# A nanobody on the surface of a DUF433 protein

The surface this nanobody covers is built from helices and loops of a bacterial DUF433 domain-containing protein, and it mixes aromatic and aliphatic side chains with charged ones. The starting binder meets it with all three binding loops, CDR1, CDR2 and CDR3.

Target sequence: MSTERFQPTEHPHVDKILGASGIWQAVIKGTYVRVWALVGCHKRGMDEWEILRGFPTITAAQLCDALSYYNDHKDEIEAFIEKNERAYDGLLNEEQEVKT

Starting binder: EVQLVESGGGTVQPGGSLRLSCEVSGTGFVILRMGWDRQAPGKQRELVATITHTGKTKYADSVKGRFAISRDKDKNTVYLEMNNLKPEDTAVYYCDVKFLGGEDGELGRSWGQGTQVTVSS

Predicted structure:
């Protein structure tokens, strides 16, 4: 059986999921699209149109609710954004190869 | 699904110039960063230049002042203008794209097939 669990939030379009690692994440209800990813795009200056093109499984109402969730849970979402940006942005220069 | 089409490679004399381009197409993703890697025969792959969605650029030390990266936001196209080319710039150049996409918004990265740049000794 899956160890994933879902819990609703005070935001009608946002659920939390519990992954196998024991870390809860906010997602768009009915999807696995992570709120931090949508917020990250918005904070980078992408407008609603650009974001919805990139995430065709979500609606404008769902995106608005993710942004609203962020405003109620800034510390949570910013921690995920920072964690993911640090992990991915550092990879290009650290792939210097192999002299053993 | 992300698809990349590279162009602009070729053979040029030392001191010459080339302009590479890479058009990124497809649906269901958001591009976070575009760039170029290169790999010369017998050498490891290296990052050449990147440009973010906001226009922030980064360059390998070996190409600073000679290469310029730019993007066309309307067409999801990235360019590499290569000036004052040297024999040591000879390599296969790969378009390198970092994106968010798919049904779960996962981070992804994709490379093109590569375009050969040869600077004749």
């Amino acid at each position: 059986m899956s160890t994933e669990r879902f819990q609703p939030t005070e935001h009608p379009h946002v659920d939390k999921i519990l992954g196998a690692s024991g870390i809860w994440q906010a997602v768009i209800k009915g999807t696995y699209v992570r709120v931090w990813a949508l917020v990250g795009c918005h904070k980078r200056g992408m407008d609603e149109w650009e974001i919805l093109r990139g995430f065709p499984t979500i609606t404008a109402a769902q995106l608005c609710d993710a942004l609203s969730y962020y405003n109620d849970h800034k510390d949570e979402i910013e921690a995920f954004i920072e964690k993911n940006e640090r992990a991915y942005d550092g990879l290009l220069n650290e792939e210097q190869e192999v002299k053993t | 699904e992300v698809q990349l089409v590279e162009s602009g490679g070729g053979t040029v004399q030392p001191g010459g110039s080339l302009r590479l381009s890479c058009e990124v197409s497809g649906t269901g993703f958001v591009i976070l960063r575009m760039g170029w890697d290169r790999q010369a025969p017998g050498k490891q792959r290296e990052l050449v230049a990147t440009i973010t969605h906001t226009g922030k650029t980064k360059y390998a030390d070996s190409v600073k002042g000679r290469f310029a990266i730019s993007r066309d936001k309307d067409k999801n196209t990235v360019y590499l203008e290569m000036n004052n080319l040297k024999p040591e710039d000879t390599a296969v150049y790969y378009c390198d794209v970092k994106f968010l996409g798919g049904e779960d918004g996962e981070l992804g990265r994709s490379w093109g097939q590569g375009t050969q740049v040869t600077v004749s000794s």

Residues are numbered sequentially along each chain, not by an antibody scheme. All structures and outcomes here are computed predictions, and none has been checked by experiment.

## Trial 1: K98T

The CDR3 replacement K98T gives a better predicted binder and is carried forward. Lys98 rests against target Tyr88 and hydrogen-bonds to its backbone. Threonine gives up the bond but keeps the packing, while binder His53 gains contact with target Arg44, and binder Leu107 with target Leu91. A compact, uncharged side chain may let its neighbours settle more closely on the target.

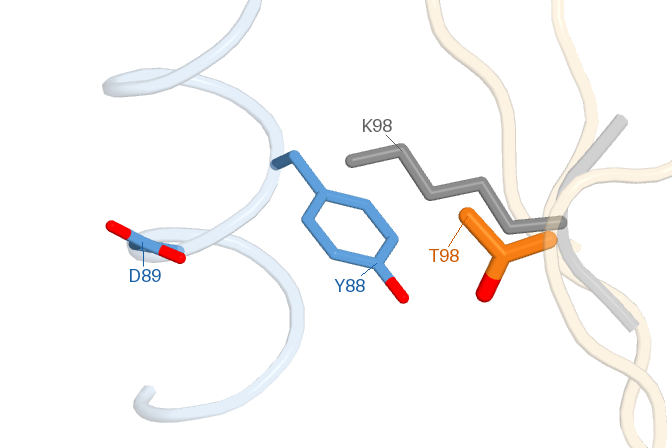
K98T beside target Tyr88 and Asp89, with the old side chain in gray, the new one in orange and target residues in blue. Throughout, dashed lines are the polar contacts of just the one model drawn; the text counts only contacts that most of the models share.

## Trial 2: G102K

With G102K in CDR3, the design is predicted to bind far worse than the best design so far. Gly102 lightly brushes target Val33, Arg34 and Phe55, whereas the lysine variant cannot be placed reliably on the target. The loop may need glycine's small size or backbone freedom here, and glycine stays.

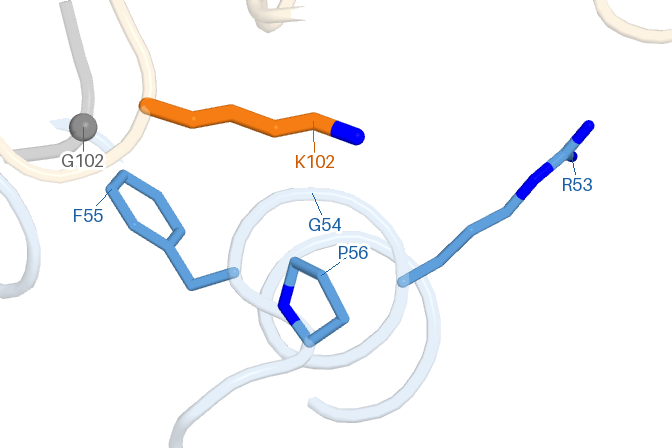
G102K with target Arg53, Gly54, Phe55 and Pro56.

## Trial 3: H53Y, T54G, G101N, E103Y

Together, H53Y and T54G in CDR2 and G101N and E103Y in CDR3 have a large positive predicted effect. Like the histidine before it, Tyr53 lies against target Arg44 and Met46. It loses a hydrogen bond to the Arg44 backbone but reaches target Glu50, adding both packing and a hydrogen bond. The binder backbone at positions 53 and 54 now bonds to target Glu95.

In CDR3, position 103 moves from target Tyr32 to Pro56 and Thr57, while Asn101 only grazes target Phe55. The binder shifts, bringing its Leu100 onto Phe55 and its Asp104 against target Tyr32 and into a backbone-to-backbone hydrogen bond with target Arg34. Tyrosine's broad ring and polar tip plausibly suit both patches, but no one replacement can take the credit. All four join K98T in the best design so far.

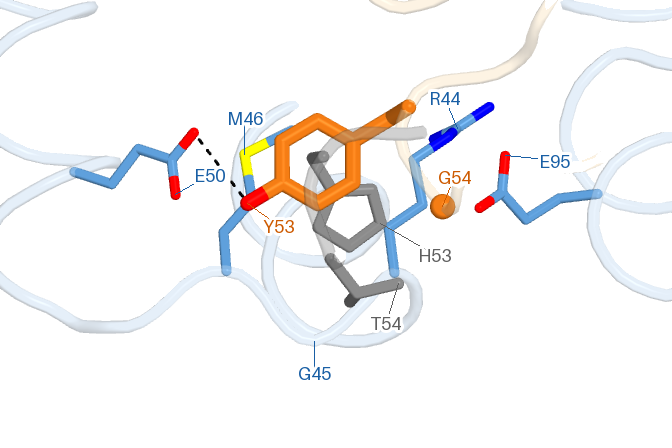
H53Y and T54G with target Arg44, Met46, Glu50 and Glu95.

## Trial 4: Y53L, K58W, G102V, G105F

The combination of Y53L, K58W, G102V and G105F ranks far lower and is dropped. It removes the tyrosine that bonds to target Glu50 and the lysine that pairs with target Glu97, and adds bulk at two glycines near target Val33 and Phe55. No dependable binding arrangement emerges, so the contacts cannot show which change matters most.

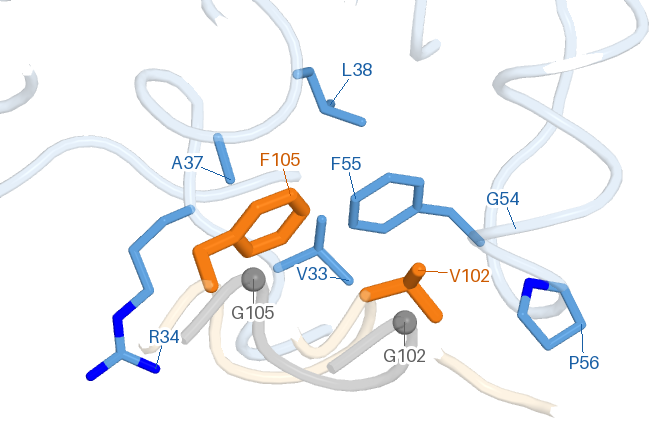
G105F and G102V, with the variant laid onto the earlier design's pose, near target Val33, Arg34, Ala37 and Phe55.

## Trial 5: T98R

T98R is expected to hurt greatly, so threonine stays. Thr98 touches target Tyr88 and Leu91. Arginine keeps the first contact and forms a salt bridge with target Asp89, but loses Leu91, and binder Arg109 also leaves Tyr88. As with the original lysine, a long cationic side chain seems a poor fit here, even when it finds an acidic partner.

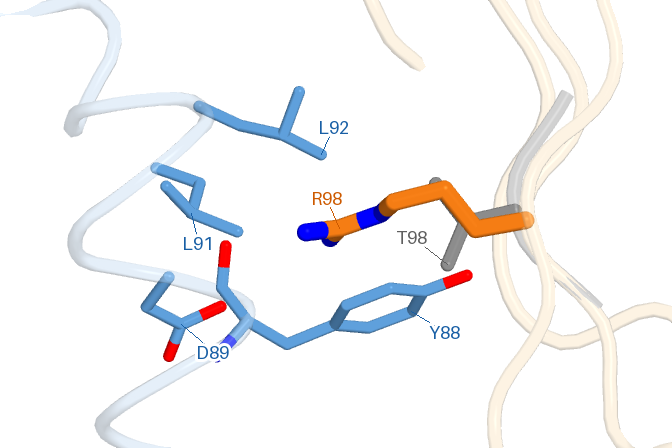
T98R among target Tyr88, Asp89, Leu91 and Leu92.

## Trial 6: R33H, G102Q, G105L, L107G

A design carrying R33H, G102Q, G105L and L107G is a much poorer predicted binder. Gln102 gains a hydrogen bond to target Thr57, and Leu105 meets target Tyr32 and Arg34. However, His33 lacks the arginine's salt bridge to target Glu94, and Gly107 gives up the leucine's packing against target Trp36, Asn84, Glu85, Tyr88 and Leu91. The binder moves, and these losses probably outweigh the gains. The set is not kept.

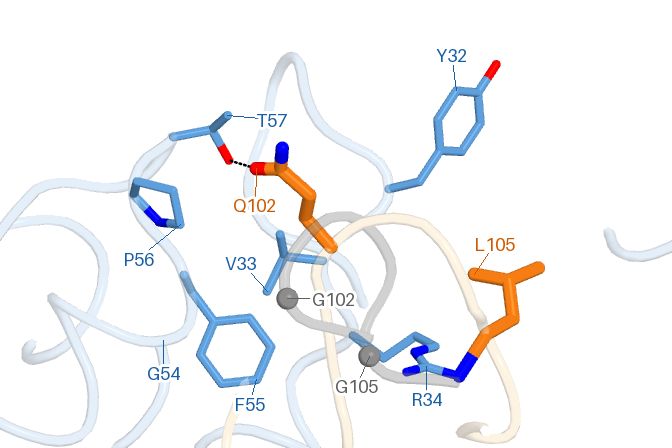
G102Q and G105L with target Tyr32, Arg34, Phe55 and Thr57.

## Trial 7: T57Q, G102I, Y103W, R109I

The predicted effect of T57Q, G102I, Y103W and R109I is strongly negative, and none is retained. Beforehand, the backbone of binder Thr57 bonds to target Lys99, Tyr103 covers target Pro56 and Thr57, and Arg109 leans on target Tyr88. The variant's position is too uncertain to assign contacts. Crowding at position 102 would agree with trial 2, but is not isolated here.

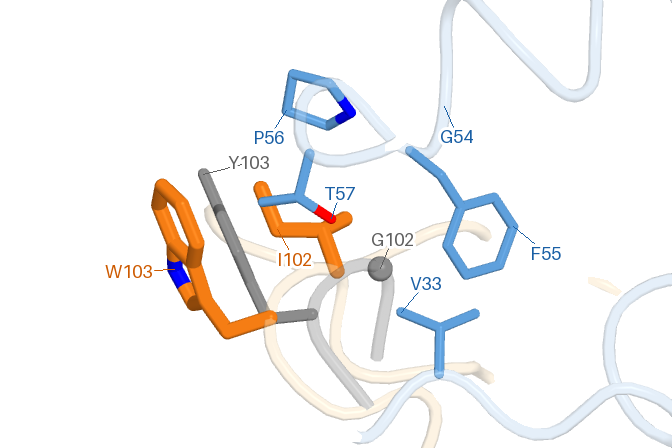
G102I and Y103W near target Val33, Phe55, Pro56 and Thr57.

## Trial 8: Y53K

On its own, Y53K ranks far below the best design so far. Lysine keeps contact with target Met46 and makes a salt bridge with Glu50, but the packing against target Arg44 and the backbone bond to Glu95 disappear. A charge pair apparently cannot stand in for the ring, and a positive charge may be unwelcome beside Arg44.

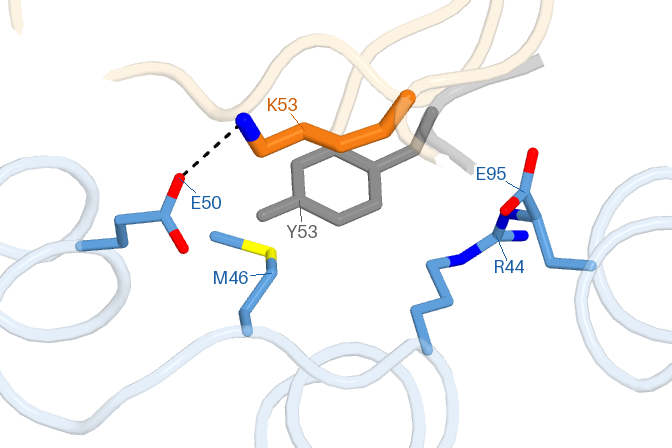
Y53K with target Arg44, Met46, Glu50 and Glu95.

## Trial 9: G28A, G55N, G102A, Y103W

With G28A, G55N, G102A and Y103W, the nanobody is predicted to bind much worse, and the set is discarded. Binder positions 28 and 55 have little contact before or after. Ala102 meets target Phe55, while Trp103 keeps target Thr57 but loses Pro56. The binder is displaced, and its Asp104 and Glu106 lose contacts with target Arg34. Added bulk may unseat this stretch of CDR3.

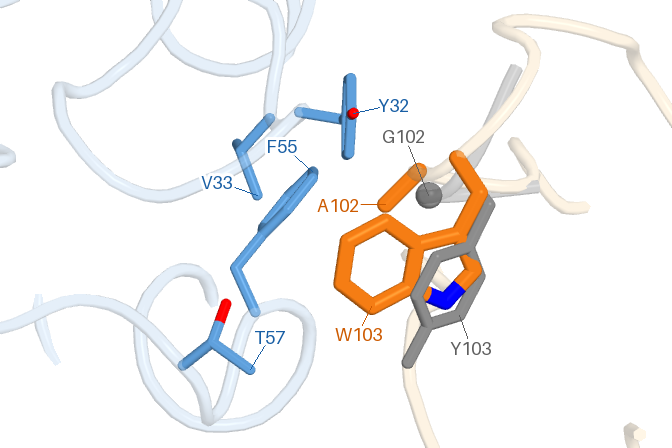
Y103W and G102A, with the old binder laid onto the new pose, near target Tyr32, Val33, Phe55 and Thr57.

## Trial 10: K58S

K58S leaves predicted binding about the same and is not adopted. Lys58 in CDR2 forms a salt bridge with target Glu97, whereas serine has no lasting contact. The bridge seems dispensable, perhaps because water solvates these charges about as well as they satisfy each other.

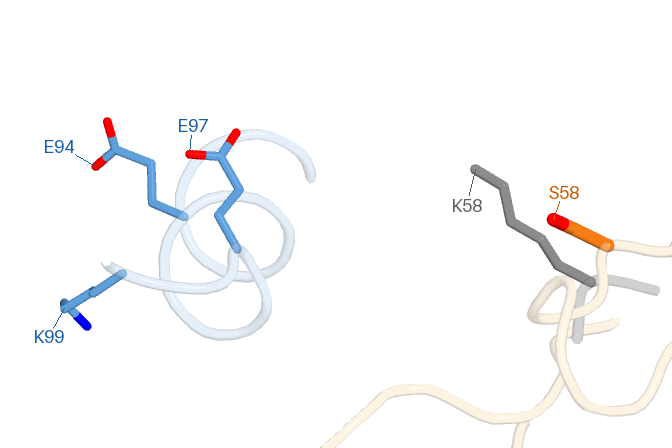
K58S near target Glu94, Glu97 and Lys99.

## Trial 11: T52I, Y53H, G54T, G105F

Combining T52I, Y53H, G54T and G105F yields a far poorer predicted binder, which is set aside. In an altered pose, Phe105 spreads across target Val33, Arg34, Trp36, Ala37 and Phe55. Yet binder positions 52 to 54 all lose their hydrogen bonds to target Glu95, and His53 does not reach target Glu50. The new hydrophobic contact apparently fails to make up for the lost polar network, and may itself help displace the binder.

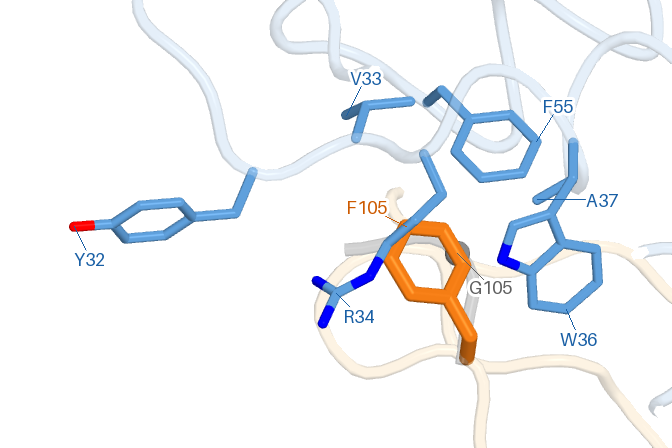
G105F with target Val33, Arg34, Trp36, Ala37 and Phe55.

## Trial 12: Y53M

The single replacement Y53M has a large negative predicted effect. Methionine holds none of the tyrosine's contacts with target Arg44, Met46, Glu50 and Glu95. The binder repositions, and even in CDR3 its Leu100 parts from target Phe55. This suggests that Tyr53, which stays, helps orient the whole binder in a way that a flexible nonpolar chain cannot.

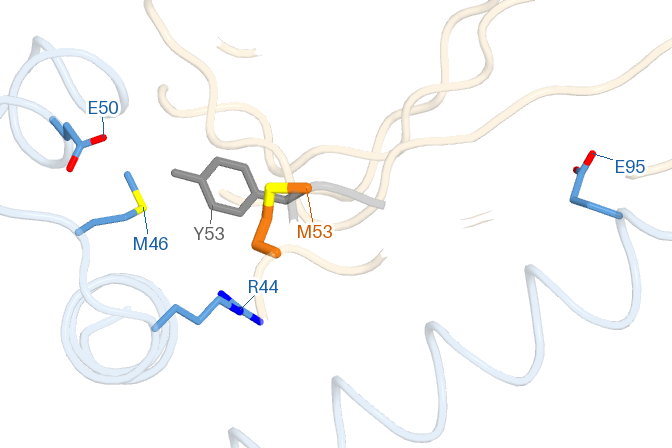
Y53M beside target Arg44, Met46, Glu50 and Glu95.

## Trial 13: R33L, T52Y, Y53E, K56H

As a group, R33L, T52Y, Y53E and K56H are expected to hurt severely and are not kept. Leu33 touches target Tyr88 and Leu92 but cannot form the salt bridge to Glu94. As the binder shifts, Tyr52 and His56 lose hydrogen bonds to target Glu95 and Glu97, respectively. Glu53 retains only target Arg44, and its charge may be repelled by the nearby target Glu50 and Glu95.

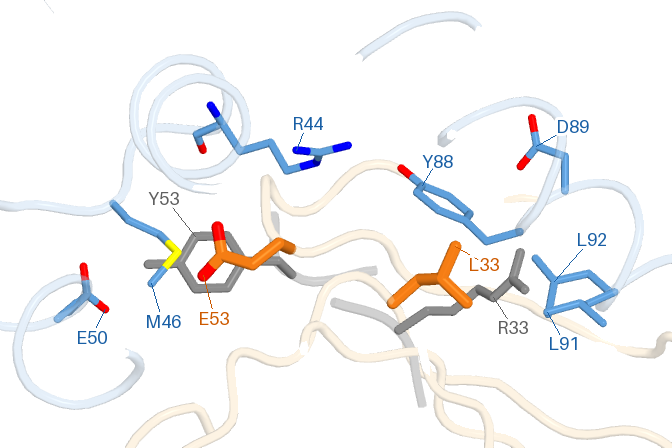
Y53E and R33L with target Arg44, Glu50, Tyr88 and Leu92.

## Trial 14: R33A, Y53N, G108V, R109G

The variant with R33A, Y53N, G108V and R109G ranks much lower and is dropped. Ala33 touches target Tyr88 without the arginine's polar bonds, and the other three new residues make no persistent contact. The pose changes, and binder Leu107 comes away from target Trp36 and Asn84. Shortening three interface side chains at once probably leaves too little to hold the original fit.

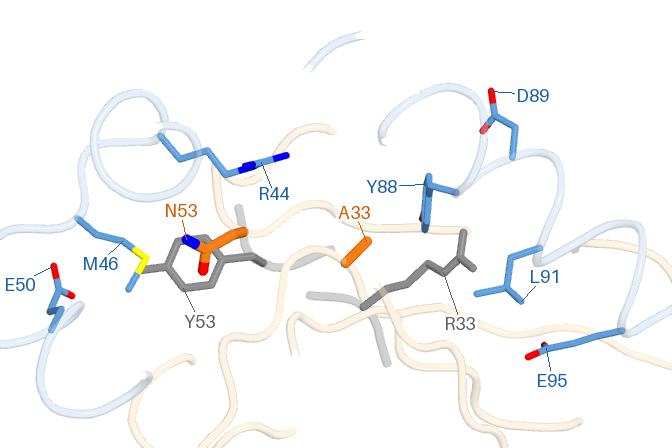
Y53N and R33A with target Arg44, Glu50, Tyr88 and Leu91.

## Trial 15: F29M, K58R, Y59R, G102S

F29M, K58R, Y59R and G102S together make a poorer predicted binder, so the best design so far stands. Arg58 preserves the salt bridge to target Glu97, while Met29 and Arg59 have no stable partner. Ser102 adds a hydrogen bond to the backbone of target Gly54. Elsewhere, binder Val30, Tyr53 and Leu100 lose packing against target Cys41, Arg44 and Trp36, respectively, which may cost more than the new bond returns.

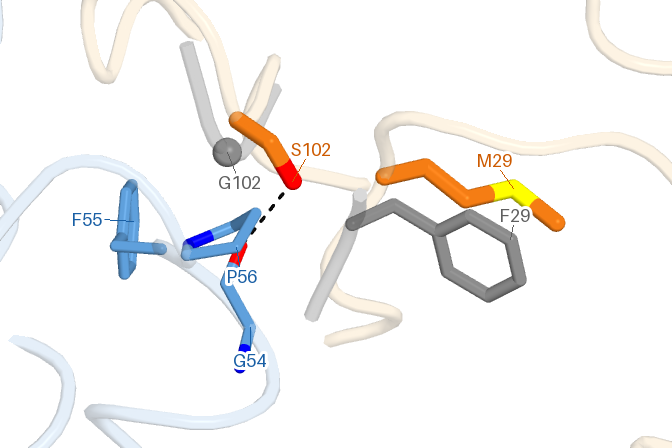
G102S and F29M near target Gly54, Phe55 and Pro56.

## Trial 16: Y53S, G54T, T98K, Y103E

After Y53S, G54T, T98K and Y103E, the design is predicted to bind far worse and is not retained. The binder sits differently, with Ser53 and Thr54 only skimming target Arg44, and Glu103 off target Pro56 and Thr57. Lys98 trades packing against target Tyr88 and Leu91 for salt bridges to Asp89 and Glu95. Again, charge pairs seem a weak substitute for close fit.

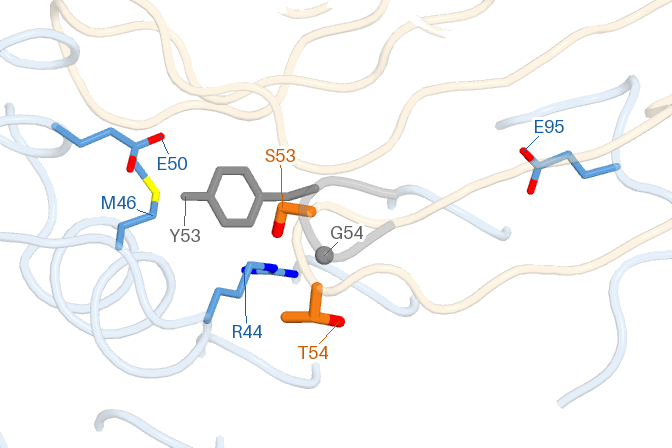
Y53S and G54T with target Arg44, Met46, Glu50 and Glu95.

## Trial 17: G54R

The predicted effect of G54R is roughly neutral, and glycine is kept. Binder Gly54 bonds through its backbone to target Glu95. Arginine instead lies along target Arg44 and Glu95, and binder Leu32 gains contact with target Leu91. The exchange appears even, suggesting that this position has room for a long side chain.

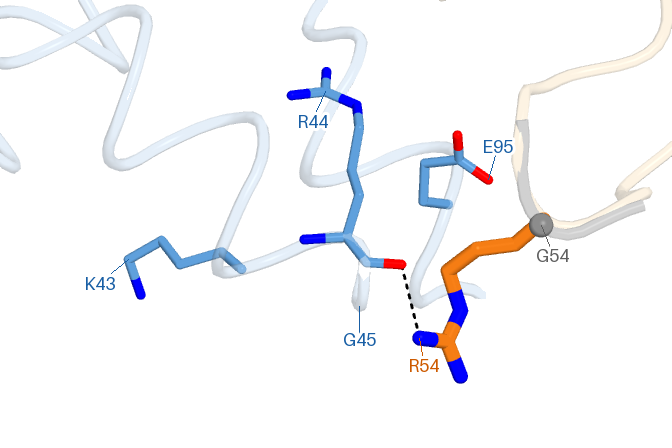
G54R beside target Lys43, Arg44, Gly45 and Glu95.

## Trial 18: V30I, Y53H, G54T, Y103E

The set V30I, Y53H, G54T and Y103E ranks far lower. In CDR1, Ile30 touches the same target residues as valine: Cys41, Met46, Gly54 and Phe55. The other replacements restore starting residues and forfeit contacts with target Glu50, Glu95, Pro56 and Thr57. The binder shifts, its Leu100 loses its hydrophobic partners, and its Asp96 approaches the like-charged target Glu95. The reversions are the likelier cause, though V30I is not tested alone.

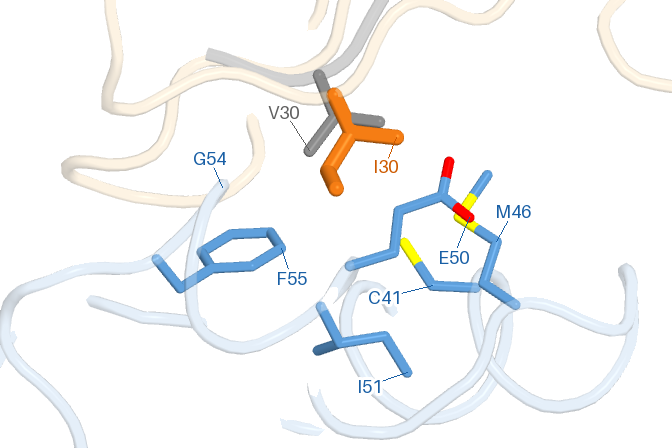
V30I among target Cys41, Met46, Gly54 and Phe55.

## The final design and what the target favors

The best design overall comes from trial 3 and carries H53Y, T54G, K98T, G101N and E103Y. It is a far better predicted binder than the starting nanobody, and its interface is modelled with confidence.

Final sequence: EVQLVESGGGTVQPGGSLRLSCEVSGTGFVILRMGWDRQAPGKQRELVATITYGGKTKYADSVKGRFAISRDKDKNTVYLEMNNLKPEDTAVYYCDVTFLNGYDGELGRSWGQGTQVTVSS

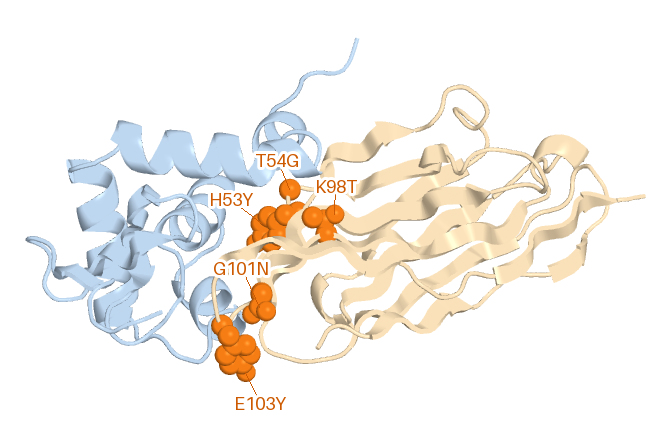
The final complex, with the target in pale blue, the binder in pale orange and side chains that differ from the start as orange spheres.

The predictions favor tyrosine at binder position 53, lying against target Arg44 and Met46 and hydrogen-bonding to Glu50. They favor compact, uncharged threonine at 98, beside target Tyr88 and Leu91, and glycine at 102, where CDR3 passes target Phe55. Single replacements support each of these choices.

Other preferences rest on modelled contacts and grouped replacements, and are less certain. Aliphatic binder residues Val30, Leu100 and Leu107 cover the hydrophobic surface around target Phe55, Trp36 and Tyr88, and binder Tyr103 covers target Pro56. Among polar contacts, binder Arg33 pairs with target Glu94, binder positions 52 to 54 bond to target Glu95, and binder Asp104 and Glu106 hold target Arg34. There is some latitude at binder positions 54 and 58, which accept arginine and serine, respectively.

The predictions argue against long cationic side chains at 98, added bulk at 102, loss of the tyrosine at 53, and new salt bridges gained at the expense of close packing.